Shaping a minibinder against a salmonid galectin

The target was a galectin from Salmoninae, possibly a single domain of it: MDYQQPFCNPSVPFTGSIQGGLHEGKTITVTGRVLPGARRFHVNLQCGSEDKPDVALHFNPRYDESKHHVACNTMLCSKWGPEERKYYIPMTQEERFTLIFLVNRDSYSVIVNGVHFMEYLHRMLITRVDTIFVYGDVEIECIAFSNPAVTGLQKQPANQAVVM

The starting design was a minibinder of 63 residues: MENVKVEAEIDEDGNPIVRVRYKDDDTEMVIDGVVDYEVKGDYLYTYYADGSQYKVRIAKLEN

Modelled complex:
Amino acid sequence: MDYQQPFCNPSVPFTGSIQGGLHEGKTITVTGRVLPGARRFHVNLQCGSEDKPDVALHFNPRYDESKHHVACNTMLCSKWGPEERKYYIPMTQEERFTLIFLVNRDSYSVIVNGVHFMEYLHRMLITRVDTIFVYGDVEIECIAFSNPAVTGLQKQPANQAVVM
Amino acid sequence: MENVKVEAEIDEDGNPIVRVRYKDDDTEMVIDGVVDYEVKGDYLYTYYADGSQYKVRIAKLEN
Repeated sequence: MDYQQPFCNPSVPFTGSIQGGLHEGKTITVTGRVLPGARRFHVNLQCGSEDKPDVALHFNPRYDESKHHVACNTMLCSKWGPEERKYYIPMTQEERFTLIFLVNRDSYSVIVNGVHFMEYLHRMLITRVDTIFVYGDVEIECIAFSNPAVTGLQKQPANQAVVM
Repeated sequence: MENVKVEAEIDEDGNPIVRVRYKDDDTEMVIDGVVDYEVKGDYLYTYYADGSQYKVRIAKLEN
């Protein structure tokens, strides 16, 4: 299992590589703070960083509409799919948050401040996802990555632990 | 799924939606553009005019 070093105090907008892409059991942890008077921000798990990339998960808290909500969607070939909206935003303006994306076989689990918030079923192959993008009225402290735990009886002998 | 209510609605612009209400915390989720739906277990299956379908998990996960 290879570790990826976290991105520390990145400027927003931020684009970073997800080394090795997504696979079942991967987690992405975003710690940050929603800015005072924030209108909206988003975190994308996406395919590359060119204009209008395919976006597997667009996670978009919106504070600037009459009913605050989080919108989630997928972009394929420059077209958004059906939007899923949850009328509750778990990260409060001006306060620090911890946002975790856990990659399951069939879905993303989204956990905020230690509480499960929602599940988003996969609409595209997760192996295509290699980029995280953050934009909007948010300040980021850290973006960290972890892979699934390996039990001591896994088929990875000690002499392979240093394979590069 | 005793605390989840799923209803088909037409919004104020005449567009079909599905609304999922969680009775225990009075929260809700909306899926746009849905012309038909089906609930099976913990999942909502949504169907669209172009023949596509999507699946949404509607069970509330306990932590």

The site comprised two stretches of the target, Gly81 to Tyr87 and Val115 to Arg123, each largely or partly in a beta strand. The binder's third strand paired with the first stretch through backbone hydrogen bonds. Its fifth and sixth strands and the following loop reached target Pro82, Glu84 and the second stretch.

All structures and changes in binding described here were predicted by computation, and none was observed experimentally. Each candidate was built from, and compared with, the best design so far, called the template.

The first candidate combined Asp26 to Asn with Asp32 to Thr, both in the binder's third strand, and predicted affinity rose. Asp32 had formed a salt bridge with target Arg85 but sat near the like charge of target Glu83. The neutral threonine rested against Glu83 and hydrogen bonded to its backbone, extending the strand pairing. Position 26 made no lasting target contact in either form. Relief of repulsion was a plausible cause, although the replacements were not separated. Both entered the template.

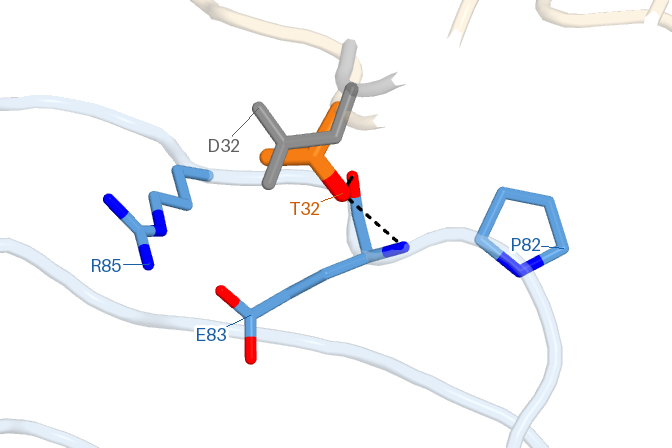
Asp32 to Thr is shown with the old side chain in gray, the new one in orange, and target Pro82, Glu83 and Arg85 in blue. In every panel, a dashed line is a polar contact in that particular model; some don't hold up in repeat predictions, and the text doesn't count them.

Thr32 to His, at the same position, came out behind in the prediction. The candidate could not be placed reliably on the target. Threonine's branched side chain suits beta strands, and histidine may have supported the pairing with target Glu83 less well.

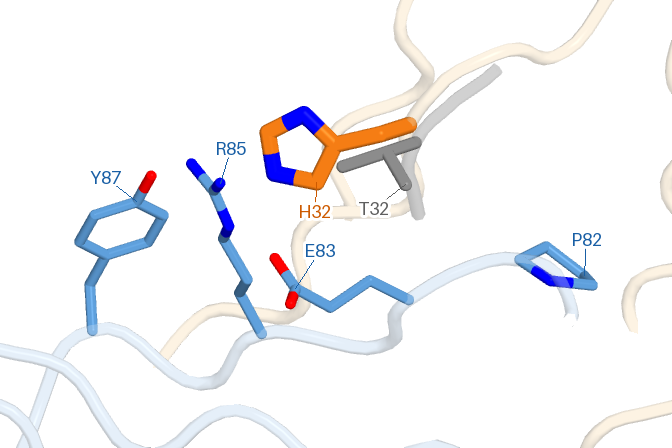
Thr32 to His is laid onto the template's pose beside target Pro82, Glu83, Arg85 and Tyr87.

With Arg57 to His, in the sixth strand, predicted affinity fell. Arginine had lain against target Glu119 and formed a salt bridge with it. No dependable pose emerged for histidine, which, being shorter and mostly uncharged, probably could replace neither interaction.

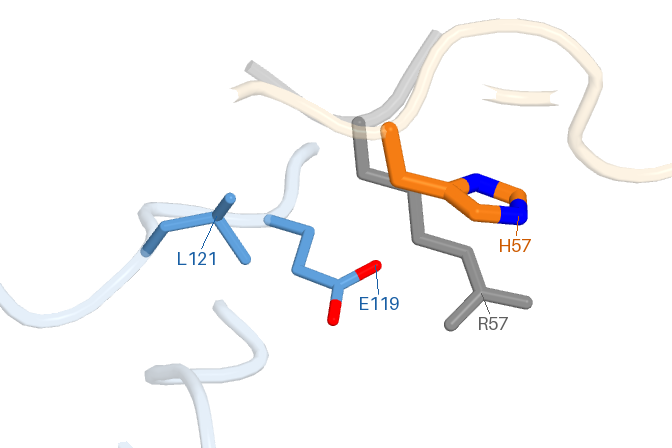
Arg57 to His is overlaid on the template's pose with target Glu119 and Leu121.

Pro16 to Asp, in the second strand, together with the reversion Asn26 to Asp, was disfavored by the calculation. Neither position engaged the target steadily before or after, so the contacts did not explain the result.

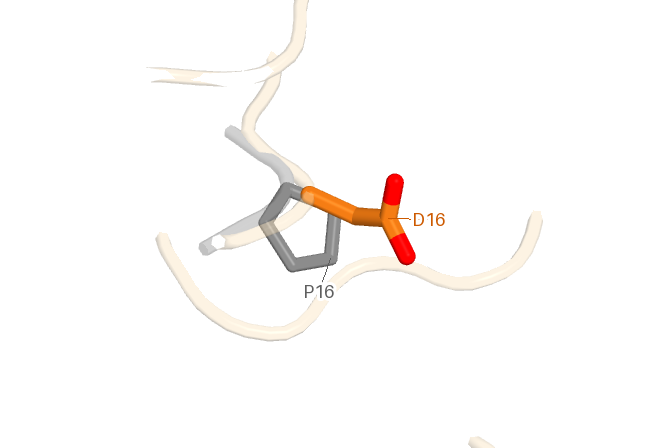
Pro16 to Asp is shown with no target residue near enough to draw.

Val56 to Phe, in the sixth strand, made the modelled interface deteriorate. Valine had sat against target Glu84, whereas the candidate's binding mode was uncertain. A rigid aromatic ring may have fitted poorly beside that acidic side chain.

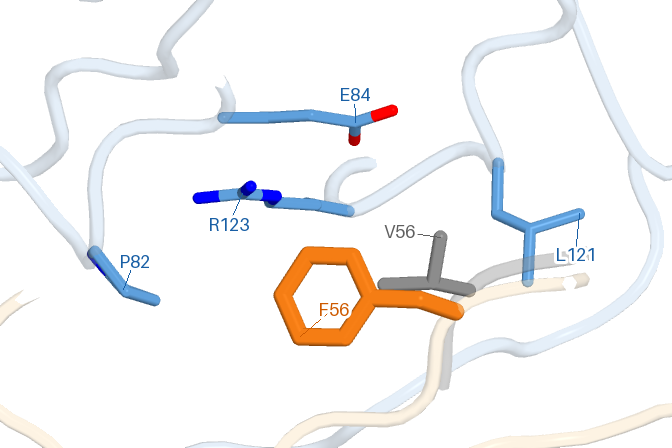
Val56 to Phe appears with target Pro82, Glu84, Leu121 and Arg123.

Val30 to Tyr, in the third strand, was paired with Leu61 to Tyr, in the terminal loop, and predicted affinity fell sharply. Val30 had bonded to the backbone of target Arg85 and leaned on target Tyr87, while Leu61 had met target His116. The candidate had no trustworthy pose. Either larger ring might have crowded its site, but neither could be singled out.

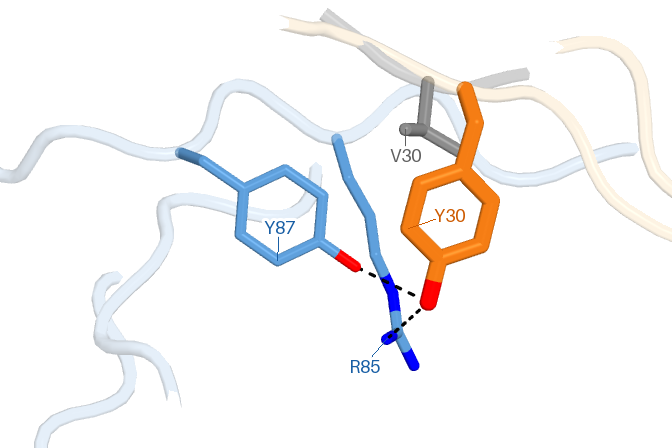
Val30 to Tyr is drawn with target Arg85 and Tyr87.

Leu61 to Ile, alone, improved the modelled interface. Isoleucine kept the contact with target His116 and also reached target Glu119. Since these side chains are equal in size and similarly hydrophobic, the gain probably came from where the chain branches. Ile61 was carried forward.

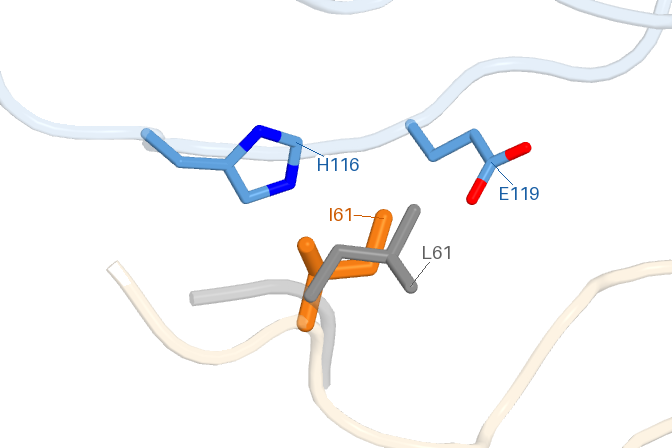
Leu61 to Ile is shown beside target His116 and Glu119.

Ile31 to Lys, in the third strand, came out far behind in the prediction. Isoleucine had pressed against target Glu84. Although lysine could in principle pair with that glutamate, no convincing complex was found. Losing a hydrophobic, strand-favoring residue may have unsettled the strand that pairs with the target.

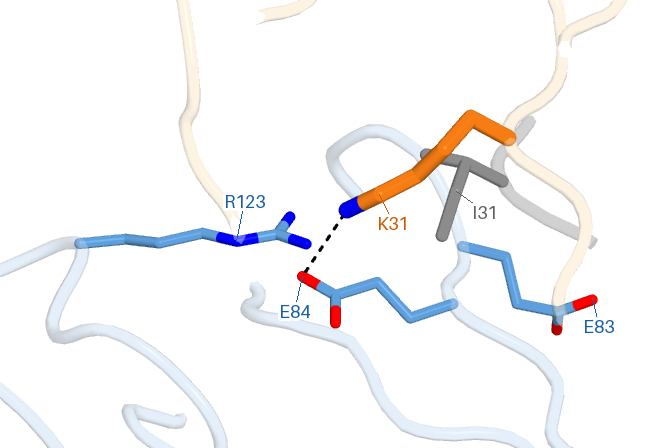
Ile31 to Lys appears with target Glu83, Glu84 and Arg123.

For Met29 to Tyr with Thr32 to Glu, both in the third strand, predicted affinity fell. Methionine had only grazed the target, whereas tyrosine hydrogen bonded to target Glu84 and lay against it, Lys86 and Met118. Glu32 kept the backbone pairing and gained a salt bridge to target Arg85, but lost threonine's other contacts and returned a negative charge near target Glu83. Binder Ile31 and Val56 also lost touch with Glu84. The repulsion and lost packing may have outweighed the additions.

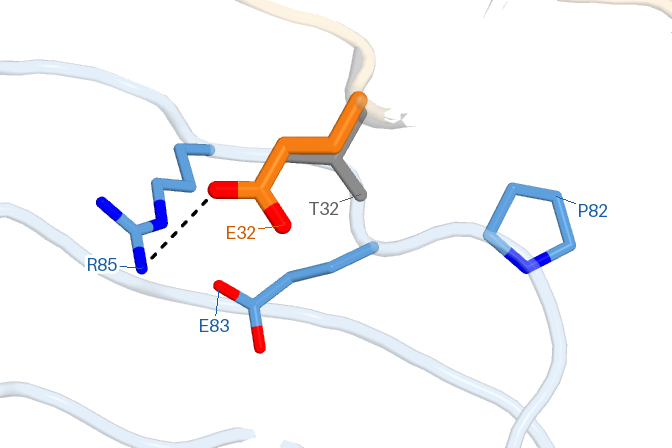
Thr32 to Glu is drawn with target Pro82, Glu83 and Arg85.

Val30 to Asp with Val56 to Arg left predicted affinity about level. Asp30 preserved valine's contacts and added a hydrogen bond to target Tyr87, while Arg56 stayed against target Glu84 and added a salt bridge. Elsewhere, binder Met29 gained contact with target Lys86, but binder Glu28, Ile31 and Arg57 lost packing against target Tyr87, Glu84 and Glu119, respectively. Gains and losses apparently cancelled, and the template stood.

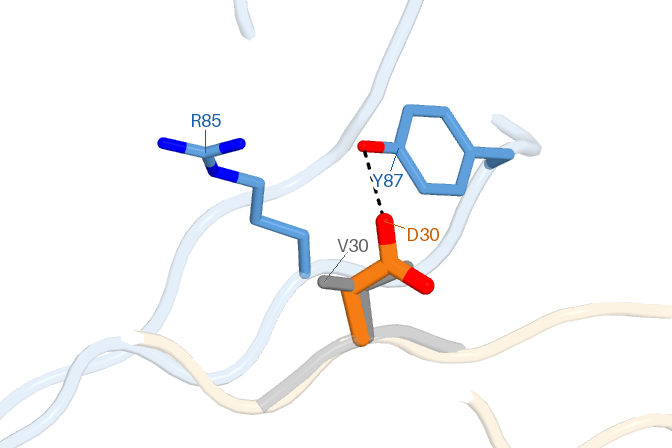
Val30 to Asp is shown with target Arg85 and Tyr87.

The calculation strongly disfavored Lys55 to Ile, in the sixth strand. Lysine had rested on target Leu121, presumably through its long hydrocarbon stem. The candidate could not be positioned with confidence, but isoleucine may have lacked the reach or flexibility that this contact needed.

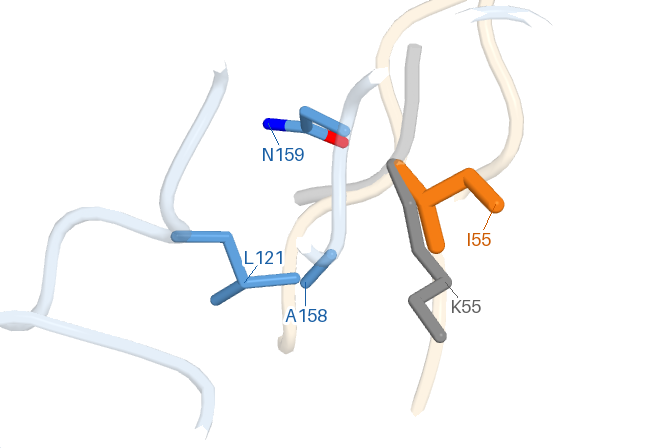
Lys55 to Ile is laid onto the template's pose near target Leu121, Ala158 and Asn159.

Met1 to Leu, at the binder's amino terminus, with Arg57 to Tyr came out ahead in the prediction. Tyrosine gave up the salt bridge but lay across both target Glu119 and Leu121. Binder Met29 gained contact with target Glu84 as Ile31 lost it, and position 1 had no stable contact either way. A ring broader than histidine's may have compensated for the lost charge, though its effect was not isolated. Both replacements joined the template.

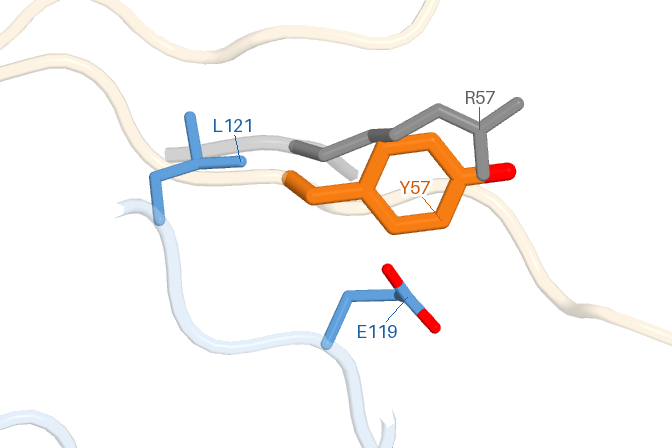
Arg57 to Tyr appears beside target Glu119 and Leu121.

Met29 to Tyr, now on its own, made essentially no difference to predicted affinity. Where methionine had touched target Glu84, tyrosine again added a hydrogen bond to it and reached target Lys86 and Met118. The extra contacts brought no evident benefit, and Met29 stayed. This suggested that Glu32 had been the liability in the earlier pair, although the template had since changed.

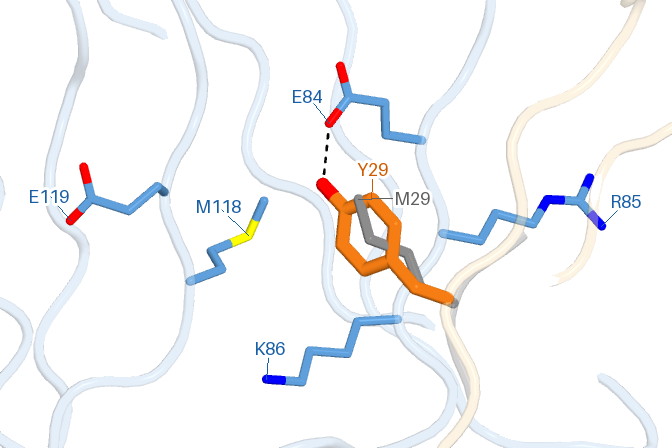
Met29 to Tyr is drawn with target Glu84, Arg85, Lys86, Met118 and Glu119.

Tyr48 to His, in the fifth strand, was favored by the calculation. Both rings sat against target Pro82, a common arrangement for aromatic residues and proline. The smaller ring may have fitted better, but the unchanged contact offered no clear explanation. His48 was kept.

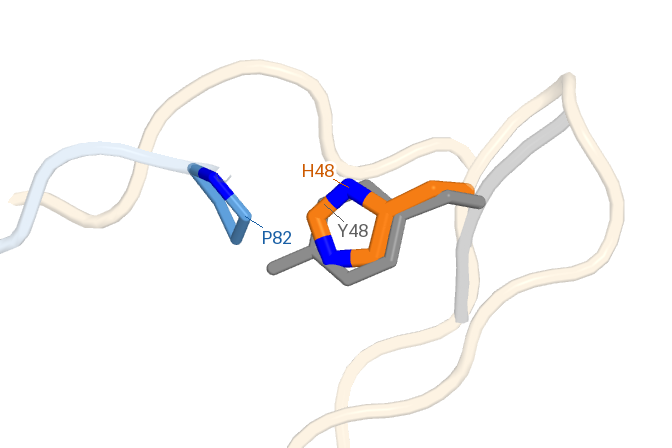
Tyr48 to His is shown with target Pro82.

After Tyr43 to Trp, also in the fifth strand, the modelled interface deteriorated greatly. Both residues touched target Leu121, so no lost contact accounted for this. The larger indole ring may have been hard to accommodate.

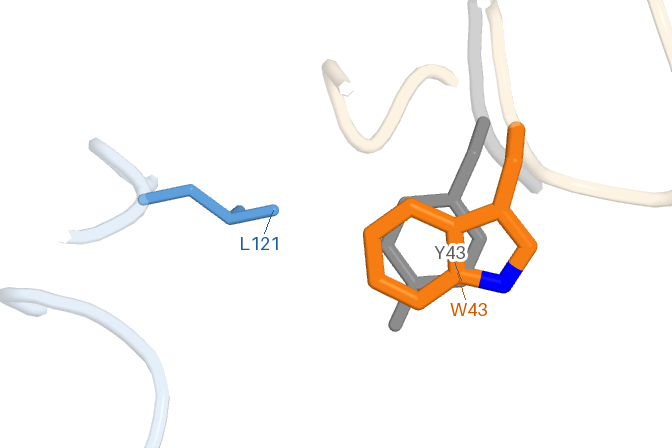
Tyr43 to Trp appears with target Leu121.

Val30 to Ala with His48 to Arg came out behind in the prediction. Both positions kept their partners, target Arg85 and Tyr87 for the first and Pro82 for the second. Binder Met29 gained contact with target Lys86, but binder Arg19 now lay near the like charge of target Lys67. That repulsion, alanine's smaller surface or the loss of the ring could each have contributed.

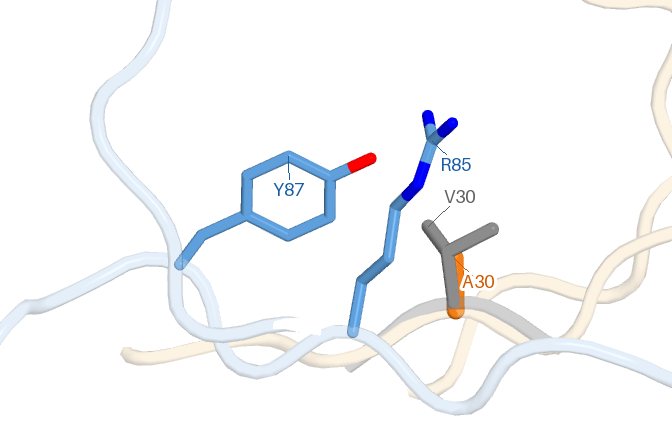
Val30 to Ala is drawn beside target Arg85 and Tyr87.

The best design carried Met1 to Leu, Asp26 to Asn, Asp32 to Thr, Tyr48 to His, Arg57 to Tyr and Leu61 to Ile, and it came out far ahead of the start in the prediction. Its complex was modelled with confidence, and its sequence was: LENVKVEAEIDEDGNPIVRVRYKDDNTEMVITGVVDYEVKGDYLYTYHADGSQYKVYIAKIEN

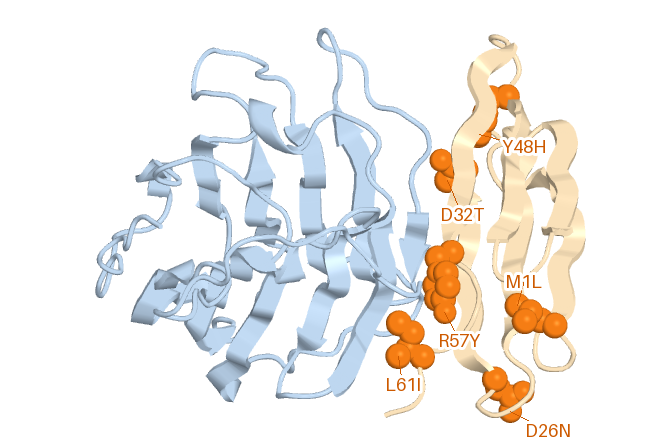
The final complex is shown with the target in pale blue, the binder in pale orange, and side chains that differ from the start as orange spheres.

Overall, the predictions favored a binder strand whose positions 28, 30 and 32 paired with the backbone of target Tyr87, Arg85 and Glu83. Branched, uncharged residues suited this strand: valine at 30, isoleucine at 31 and threonine at 32. Position 29 accepted methionine or tyrosine.

Around that strand, they favored closely fitted packing. Binder His48 and Tyr54 presented rings to target Pro82, with Tyr54 also meeting target Arg123, and binder Val56 lay against target Glu84. Binder Tyr43, the long Lys55 and Tyr57 covered target Leu121, with Tyr57 extending over Glu119. In the binder's terminal loop, Ile61 spanned target His116 and Glu119, while Asn63 touched target Val115 and bonded to the backbone of His116.

The predictions argued against histidine at binder position 32 or 57, lysine at 31, isoleucine at 55, tryptophan at 43, phenylalanine at 56 and, less directly, an acidic residue beside target Glu83. Despite the site's many charges, added salt bridges and hydrogen bonds did not reliably raise predicted affinity, and shape appeared to be the better guide.